# Minibinder design against a Propionibacteriales NUDIX domain-containing protein

Target sequence: MTRTPRFRPAARAVVMDRDRRVLLVHFDFTRADLPTGLWACPGGGIDPGESPAQGVIRELTEELGLTIDDPGTPVWWKEHIFEMTAWDGQHDTFFFIEVDAFEPRPMFTEAELRAEHLDGMRWWDYEEIQSAQRRYDEGGLDSPGHVTFSPRRLGHLLDDLLAHGRPAEPLRLDPL

Starting design: MKSFLDAIIALADAPDWLLATLYDEDDEDDYYYALFRPEGDRYVLVAAFDEDGRPVDIPEAEKRRRR

The two are predicted to dock like this:
Amino acid sequence: MTRTPRFRPAARAVVMDRDRRVLLVHFDFTRADLPTGLWACPGGGIDPGESPAQGVIRELTEELGLTIDDPGTPVWWKEHIFEMTAWDGQHDTFFFIEVDAFEPRPMFTEAELRAEHLDGMRWWDYEEIQSAQRRYDEGGLDSPGHVTFSPRRLGHLLDDLLAHGRPAEPLRLDPL
Amino acid sequence: MKSFLDAIIALADAPDWLLATLYDEDDEDDYYYALFRPEGDRYVLVAAFDEDGRPVDIPEAEKRRRR
Repeated sequence: MTRTPRFRPAARAVVMDRDRRVLLVHFDFTRADLPTGLWACPGGGIDPGESPAQGVIRELTEELGLTIDDPGTPVWWKEHIFEMTAWDGQHDTFFFIEVDAFEPRPMFTEAELRAEHLDGMRWWDYEEIQSAQRRYDEGGLDSPGHVTFSPRRLGHLLDDLLAHGRPAEPLRLDPL
Repeated sequence: MKSFLDAIIALADAPDWLLATLYDEDDEDDYYYALFRPEGDRYVLVAAFDEDGRPVDIPEAEKRRRR
């Protein structure tokens, strides 16, 4: 008899400015001999007792220095399965947050961020994301100089979001 | 903030990759997180990390496993 899977709850945000620039955080894995790091939507694990909205609000303040009142309703969700001791998978809830451009100011020192693999934050131009997405689609992780996003299909997801607007219900993302 | 967990889980958020806890053969209280990617009918190690998120080297026998 299988038990109920233990999913780590997490909340993340597409943070976009008025010019369709997207703020992403960079995780560095060069210490693990991975030549390409990872550019991800800001966010992280939801603390016990938090809703997904409360979690993403807290994470945006901690990681970016961004204070928001209401992230709105989620636009996407996804689950992926893994075999960790504490968790059988993760459930990610994604919010779409539109802001004026700002300079990120995390609450942690550079040393504290680096100890957690986080070494950068950057506003990506929309076309820059689409160009990187095309290179990933063509060559995957084996292409020299390609950029890896989390979620992996970020460029396509953004195209869909902007073409159709906020969905009536959050869309389930494929593992890809 | 426990960003290292977020970092390795985000890295594992790829099609067909596997994130797993592996235990030391001689001491089951020692463990590490191992990230695998598919290669044919096997998983091949991409990277491994200790419980604090530091990269570690693991036994050669554990660098490949059946899918």

All structures and binding effects here are computed rather than measured, and they may be mistaken.

## The first strand and the loop before it

The first variant is p.Leu19Trp. Binder Leu19, in the first strand, rests against target Phe82 and Met84 and pairs its backbone with target Glu83. The result is a large predicted loss. No reliable bound arrangement emerges, perhaps because the bulky indole cannot fit where the two backbones meet. The starting sequence remains the working design.

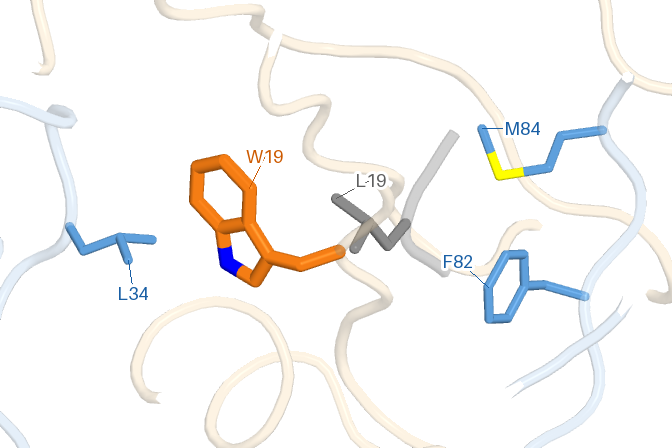
p.Leu19Trp beside target Leu34, Phe82 and Met84, with the old side chain in gray, the new one in orange and target residues in blue. Only one of the repeated predictions is pictured each time, with dashes for its possible hydrogen bonds; the discussion ignores those that don't recur across predictions.

In p.Asp16Gly, the substitution falls on a binder loop residue with no steady target contact. This variant is expected to be a stronger binder and becomes the working design. Gly16 makes no steady contact either, and binder Asp6 loses its salt bridge to target Arg12, so the contacts do not explain the gain. Glycine may let the loop turn more comfortably.

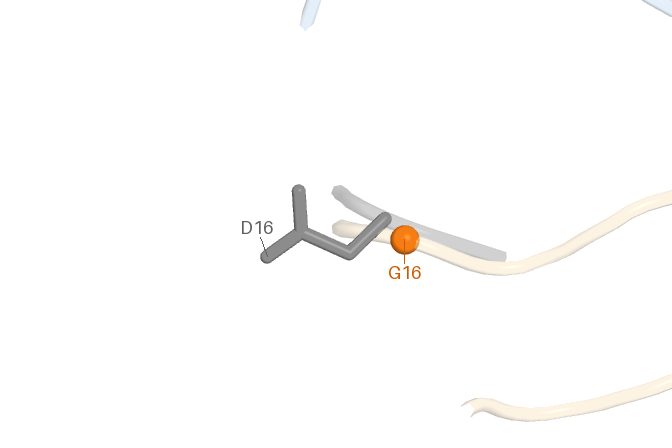
p.Asp16Gly, with no target residue near enough to draw.

## The N-terminal helix

Binder Ala10 sits in the helix and hydrogen-bonds through its backbone to target Arg152. Enlarging it with p.Ala10Leu brings a predicted loss. Leu10 lies against target Arg12, and the Arg152 bond is gone. Binder Asp6 regains Arg12 but leaves target Gly44 and Gly45, suggesting that the extra bulk nudges the helix out of place.

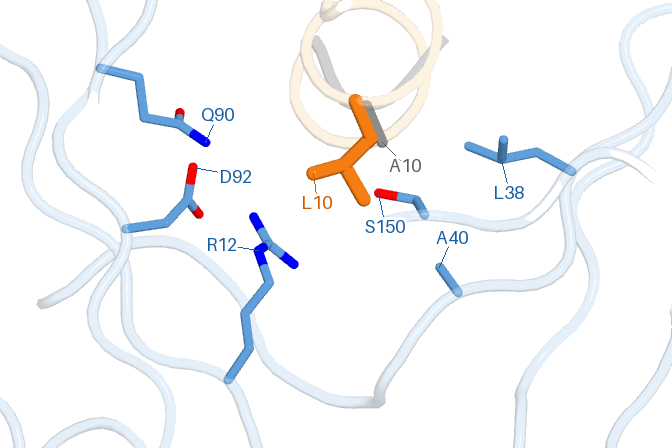
p.Ala10Leu among target residues including Arg12, Leu38, Gln90 and Ser150.

One turn earlier, p.Ala7Tyr replaces a binder methyl group that touches target Phe27, Phe29 and His117. The variant is expected to be a much weaker binder, and the model cannot place it with confidence. Those three rings probably enclose too little space for a fourth.

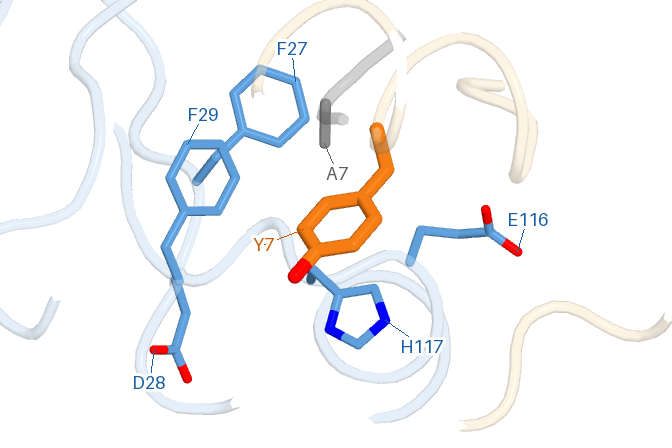
p.Ala7Tyr with target Phe27, Phe29, Glu116 and His117.

At the start of the helix, binder Ser3 makes a backbone hydrogen bond to target Glu116. For p.Ser3Val, the predicted loss is large. Val3 keeps that bond and adds packing against target Phe27, Glu116 and Leu118, but two distant links disappear: binder Tyr23 to target Thr85, and binder Arg65 to target Glu83. Serine often stabilizes the beginning of a helix, and branched valine may disturb it.

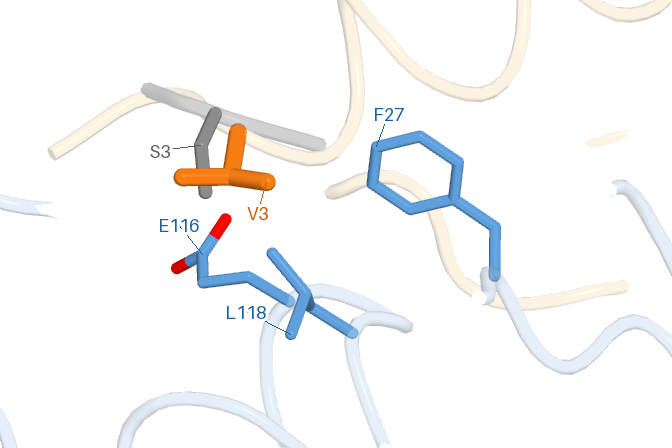
p.Ser3Val with target Phe27, Glu116 and Leu118.

## The flanks of the interface

The substitution p.Pro55Ala alters a binder loop residue that leans on target Arg31. Predicted binding is essentially unchanged, and the working design keeps proline. Ala55 touches target Arg31 and Ala32, so the ring seems dispensable for this contact.

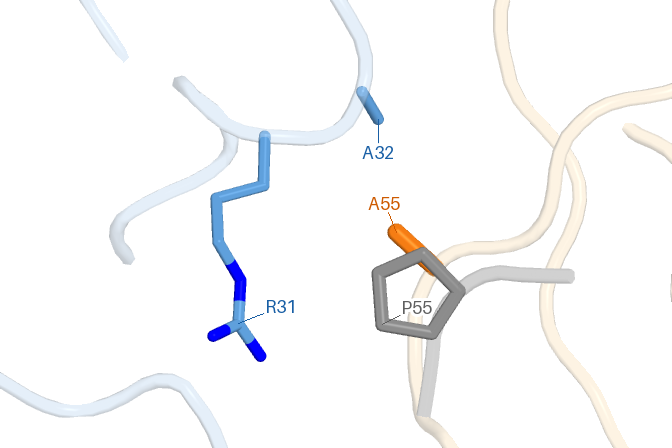
p.Pro55Ala next to target Arg31 and Ala32.

Binder Ala20, in the first strand, only grazes target Glu83. With p.Ala20Ile comes a predicted gain, and isoleucine joins Gly16 in the working design. Ile20 packs against Glu83, while binder Thr21 gains a hydrogen bond to that residue's backbone. Binder Tyr31 now meets target Thr85, though the contacts of binder Leu18 and Tyr23 lapse. Isoleucine favors strand geometry, so it may steady the pairing while also covering the glutamate's nonpolar stem.

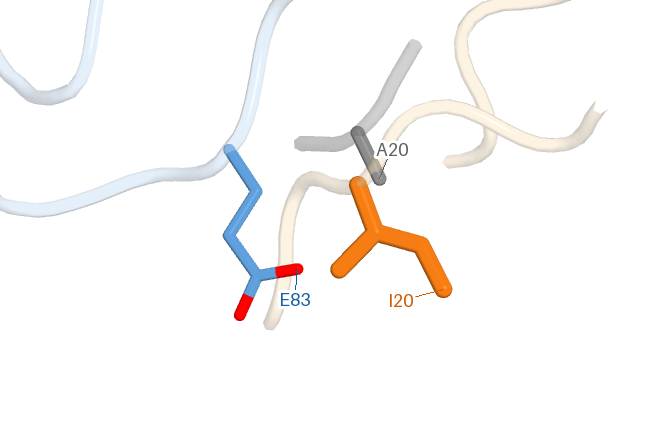
p.Ala20Ile alongside target Glu83.

In the third strand, p.Val46His replaces a binder side chain that contacts target Leu34. A large predicted loss follows. His46 finds no steady partner, the binder shifts on the target, and binder Phe49 and Pro55 part from target His117 and Ala32, respectively. A larger, polar ring probably makes a poor replacement for valine in this hydrophobic contact.

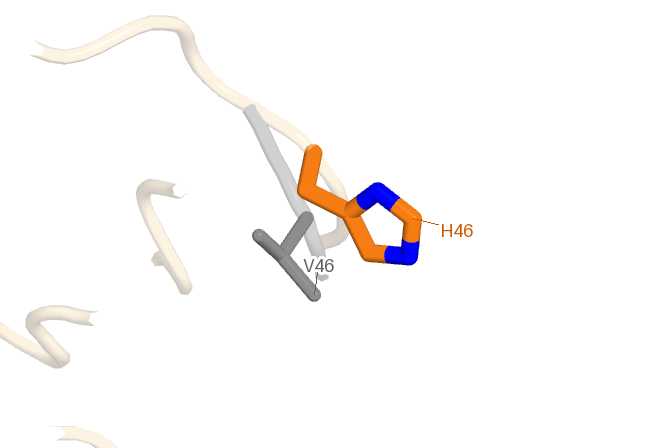
p.Val46His with the old binder overlaid on the new pose and no target residue near enough to draw.

## The helix face and its exit loop

The variant p.Ala10Val returns to the binder alanine whose backbone bonds to target Arg152. It is expected to be a far weaker binder, and no dependable complex is modelled. Together with the leucine result, this suggests that the site has little spare room. Valine may fare worse because it branches right beside the backbone, which also suits a helix poorly.

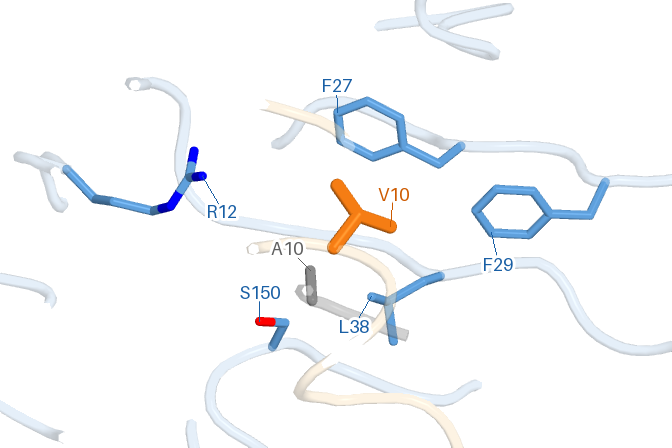
p.Ala10Val surrounded by target Arg12, Phe27, Phe29, Leu38 and Ser150.

Binder Ile9 nestles against target Phe82, Met84 and Gln90. Making it aromatic with p.Ile9Phe produces a large predicted loss. The binder has no well-defined placement, so there are no new contacts to read. Both residues are hydrophobic, which points to size or shape as the likely problem.

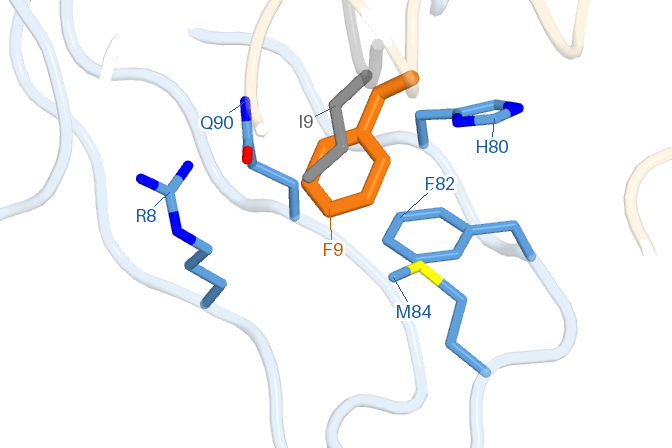
p.Ile9Phe with target residues including His80, Phe82, Met84 and Gln90.

Just past the helix, p.Asp13Glu lengthens a binder side chain that forms a salt bridge with target Lys78 and touches target His80. There is no appreciable predicted change, so aspartate stays. Glu13 keeps Lys78, adds a salt bridge to target Arg152 and hydrogen-bonds to target Ser150. Meanwhile, binder Asp6 loses target Gly44 and Gly45, which may offset the additions.

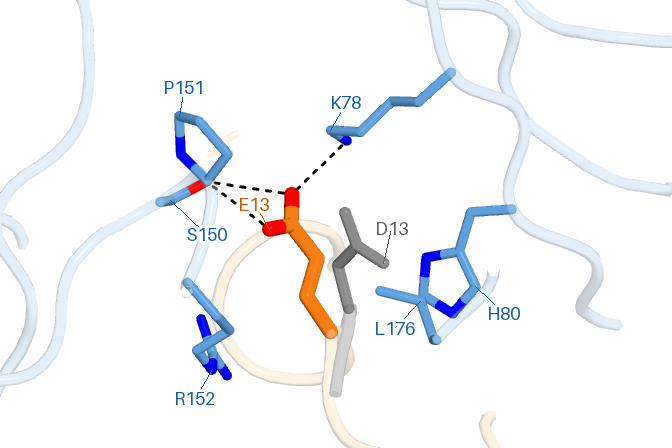
p.Asp13Glu with target Lys78, His80, Ser150, Arg152 and Leu176.

Binder Asp6 pairs with target Arg8, touches Gly44 and hydrogen-bonds to the Gly45 backbone, while lying near the like charge of target Glu59. The p.Asp6Glu variant is expected to be a weaker binder. Glu6 retains the favorable contacts, adds a salt bridge to target Arg12 and avoids Glu59, although binder Pro55 loses target His117. These contacts do not readily explain the loss, but the longer side chain may cost more to hold in place.

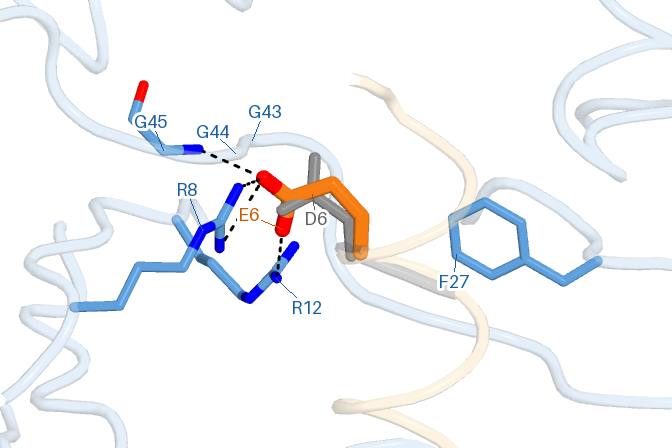
p.Asp6Glu with target Arg8, Arg12 and Gly43 through Gly45.

## Around the target's Thr85 and Phe29 loops

Binder Thr21 pairs backbone to backbone with target Glu83, touches target Thr85, and hydrogen-bonds through its side chain to the backbones of both. Exchanging its hydroxyl for a methyl, p.Thr21Val, gives a large predicted loss. Val21 preserves the backbone pairing and packs against target Met84 and Thr85, but the side-chain bonds vanish, as does binder Asp6's bond to target Gly45. Since threonine and valine are so alike in shape, the missing hydroxyl is the likely cause.

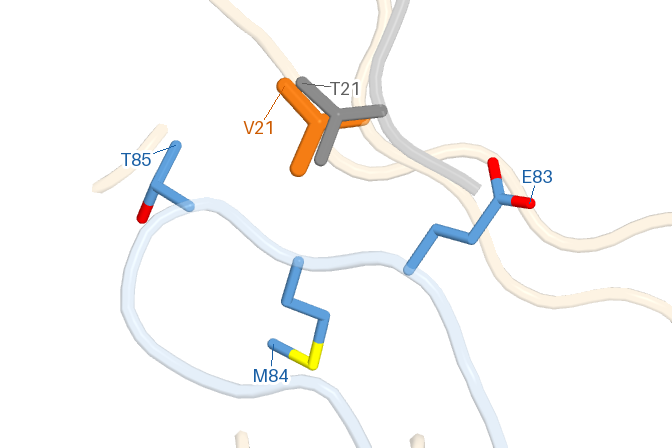
p.Thr21Val against target Glu83, Met84 and Thr85.

In the second strand, p.Tyr31Asn removes a binder ring that rests on target Thr85. The outcome is a predicted loss. Asn31 hydrogen-bonds to Thr85 instead, and the helix contacts rearrange: binder Ile8 and Ile9 gain partners, while binder Leu5, Ala7 and Ala10 lose target Arg8, His117 and Arg152, respectively. An exposed hydrogen bond, competing with water, may be worth less than the ring's broad contact.

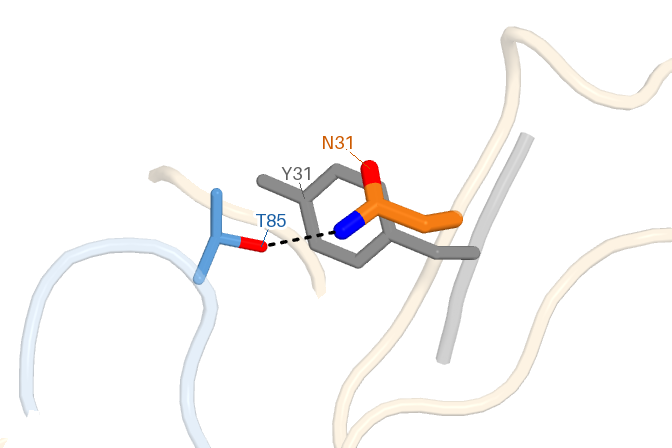
p.Tyr31Asn beside target Thr85.

On the helix, binder Leu11 fits against target Phe29 and Leu34, and its backbone bonds to target Arg152. Trimmed by p.Leu11Ala, the design is expected to be a much weaker binder. Its position on the target becomes uncertain. Alanine could still offer the backbone bond, so lost hydrophobic packing is the more plausible reason.

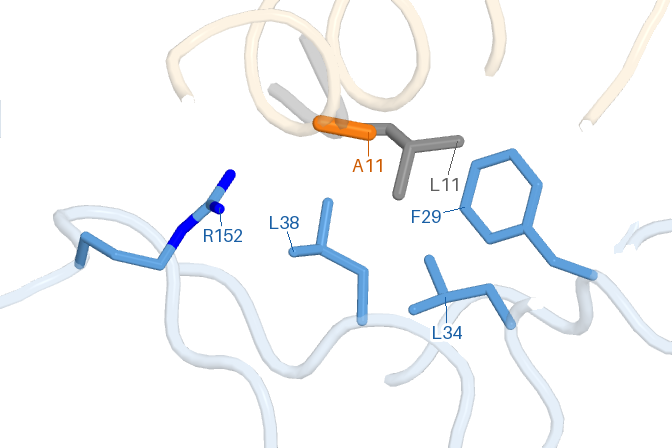
p.Leu11Ala with target Phe29, Leu34, Leu38 and Arg152.

The substitution p.Tyr33Lys changes a residue in the binder's second strand that covers target Met84 and hydrogen-bonds to target Thr85. Here the model gives a large predicted loss. Lys33 still touches Met84 but bonds to the backbone of target Glu83 instead. The binder shifts, making new contacts through Ser3 and Phe4 while its Asp6 leaves target Gly44 and Gly45. A flexible, charged chain probably supports the methionine less well than a flat ring.

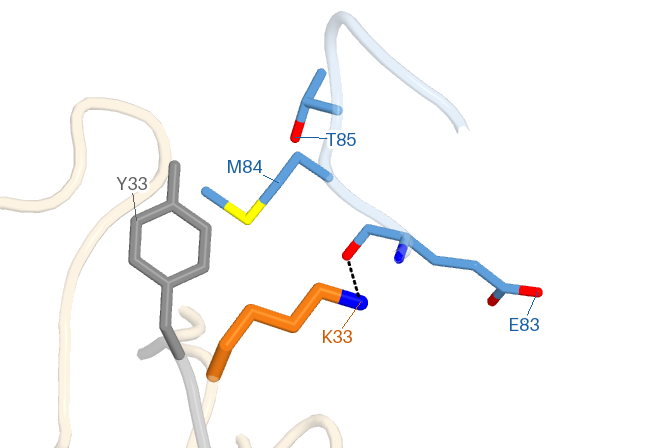
p.Tyr33Lys with target Glu83, Met84 and Thr85.

## What this target wants

The best design overall carries p.Asp16Gly/p.Ala20Ile. It is expected to be a much stronger binder than the starting design, and its interface is modelled with confidence.

Final design: MKSFLDAIIALADAPGWLLITLYDEDDEDDYYYALFRPEGDRYVLVAAFDEDGRPVDIPEAEKRRRR

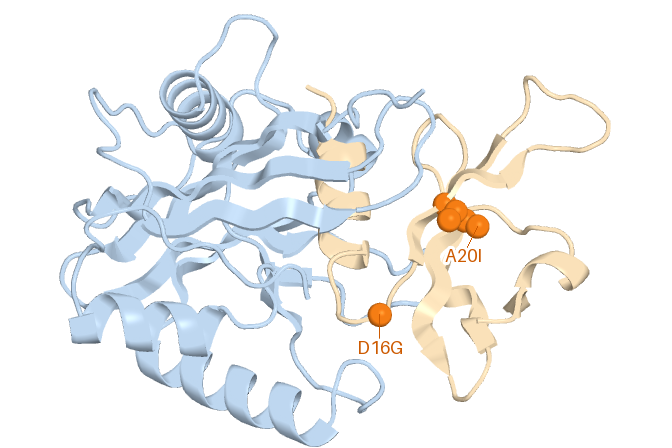
The final complex, with the target pale blue, the binder pale orange and the side chains that differ from the start as orange spheres.

The predictions favor a closely fitted helix alongside a strand paired with target Glu83. On the binder's helix, they favor serine at position 3, small alanines at 7 and 10, isoleucine at 9 against target Phe82 and Met84, and leucine at 11 against target Phe29 and Leu34. The acids at binder positions 6 and 13 meet target Arg8 and Lys78, respectively. Aspartate is preferred at 6, while either acid serves at 13.

In the binder's sheet, the predictions favor leucine at 19, isoleucine at 20 and threonine's hydroxyl at 21. Tyrosines at 31 and 33 cover target Thr85 and Met84, and valine at 46 meets target Leu34. In the binder's loops, glycine is favored at 16, and 55 accepts proline or alanine.

The modelled losses argue against adding bulk at binder positions 7, 9, 10 and 19, shrinking Leu11, removing the Thr21 hydroxyl, or replacing the sheet's valine and tyrosine contacts with more polar side chains. Extra contacts alone are a poor guide, since the added packing of Val3 and the added salt bridge of Glu6 both accompany weaker predicted binding.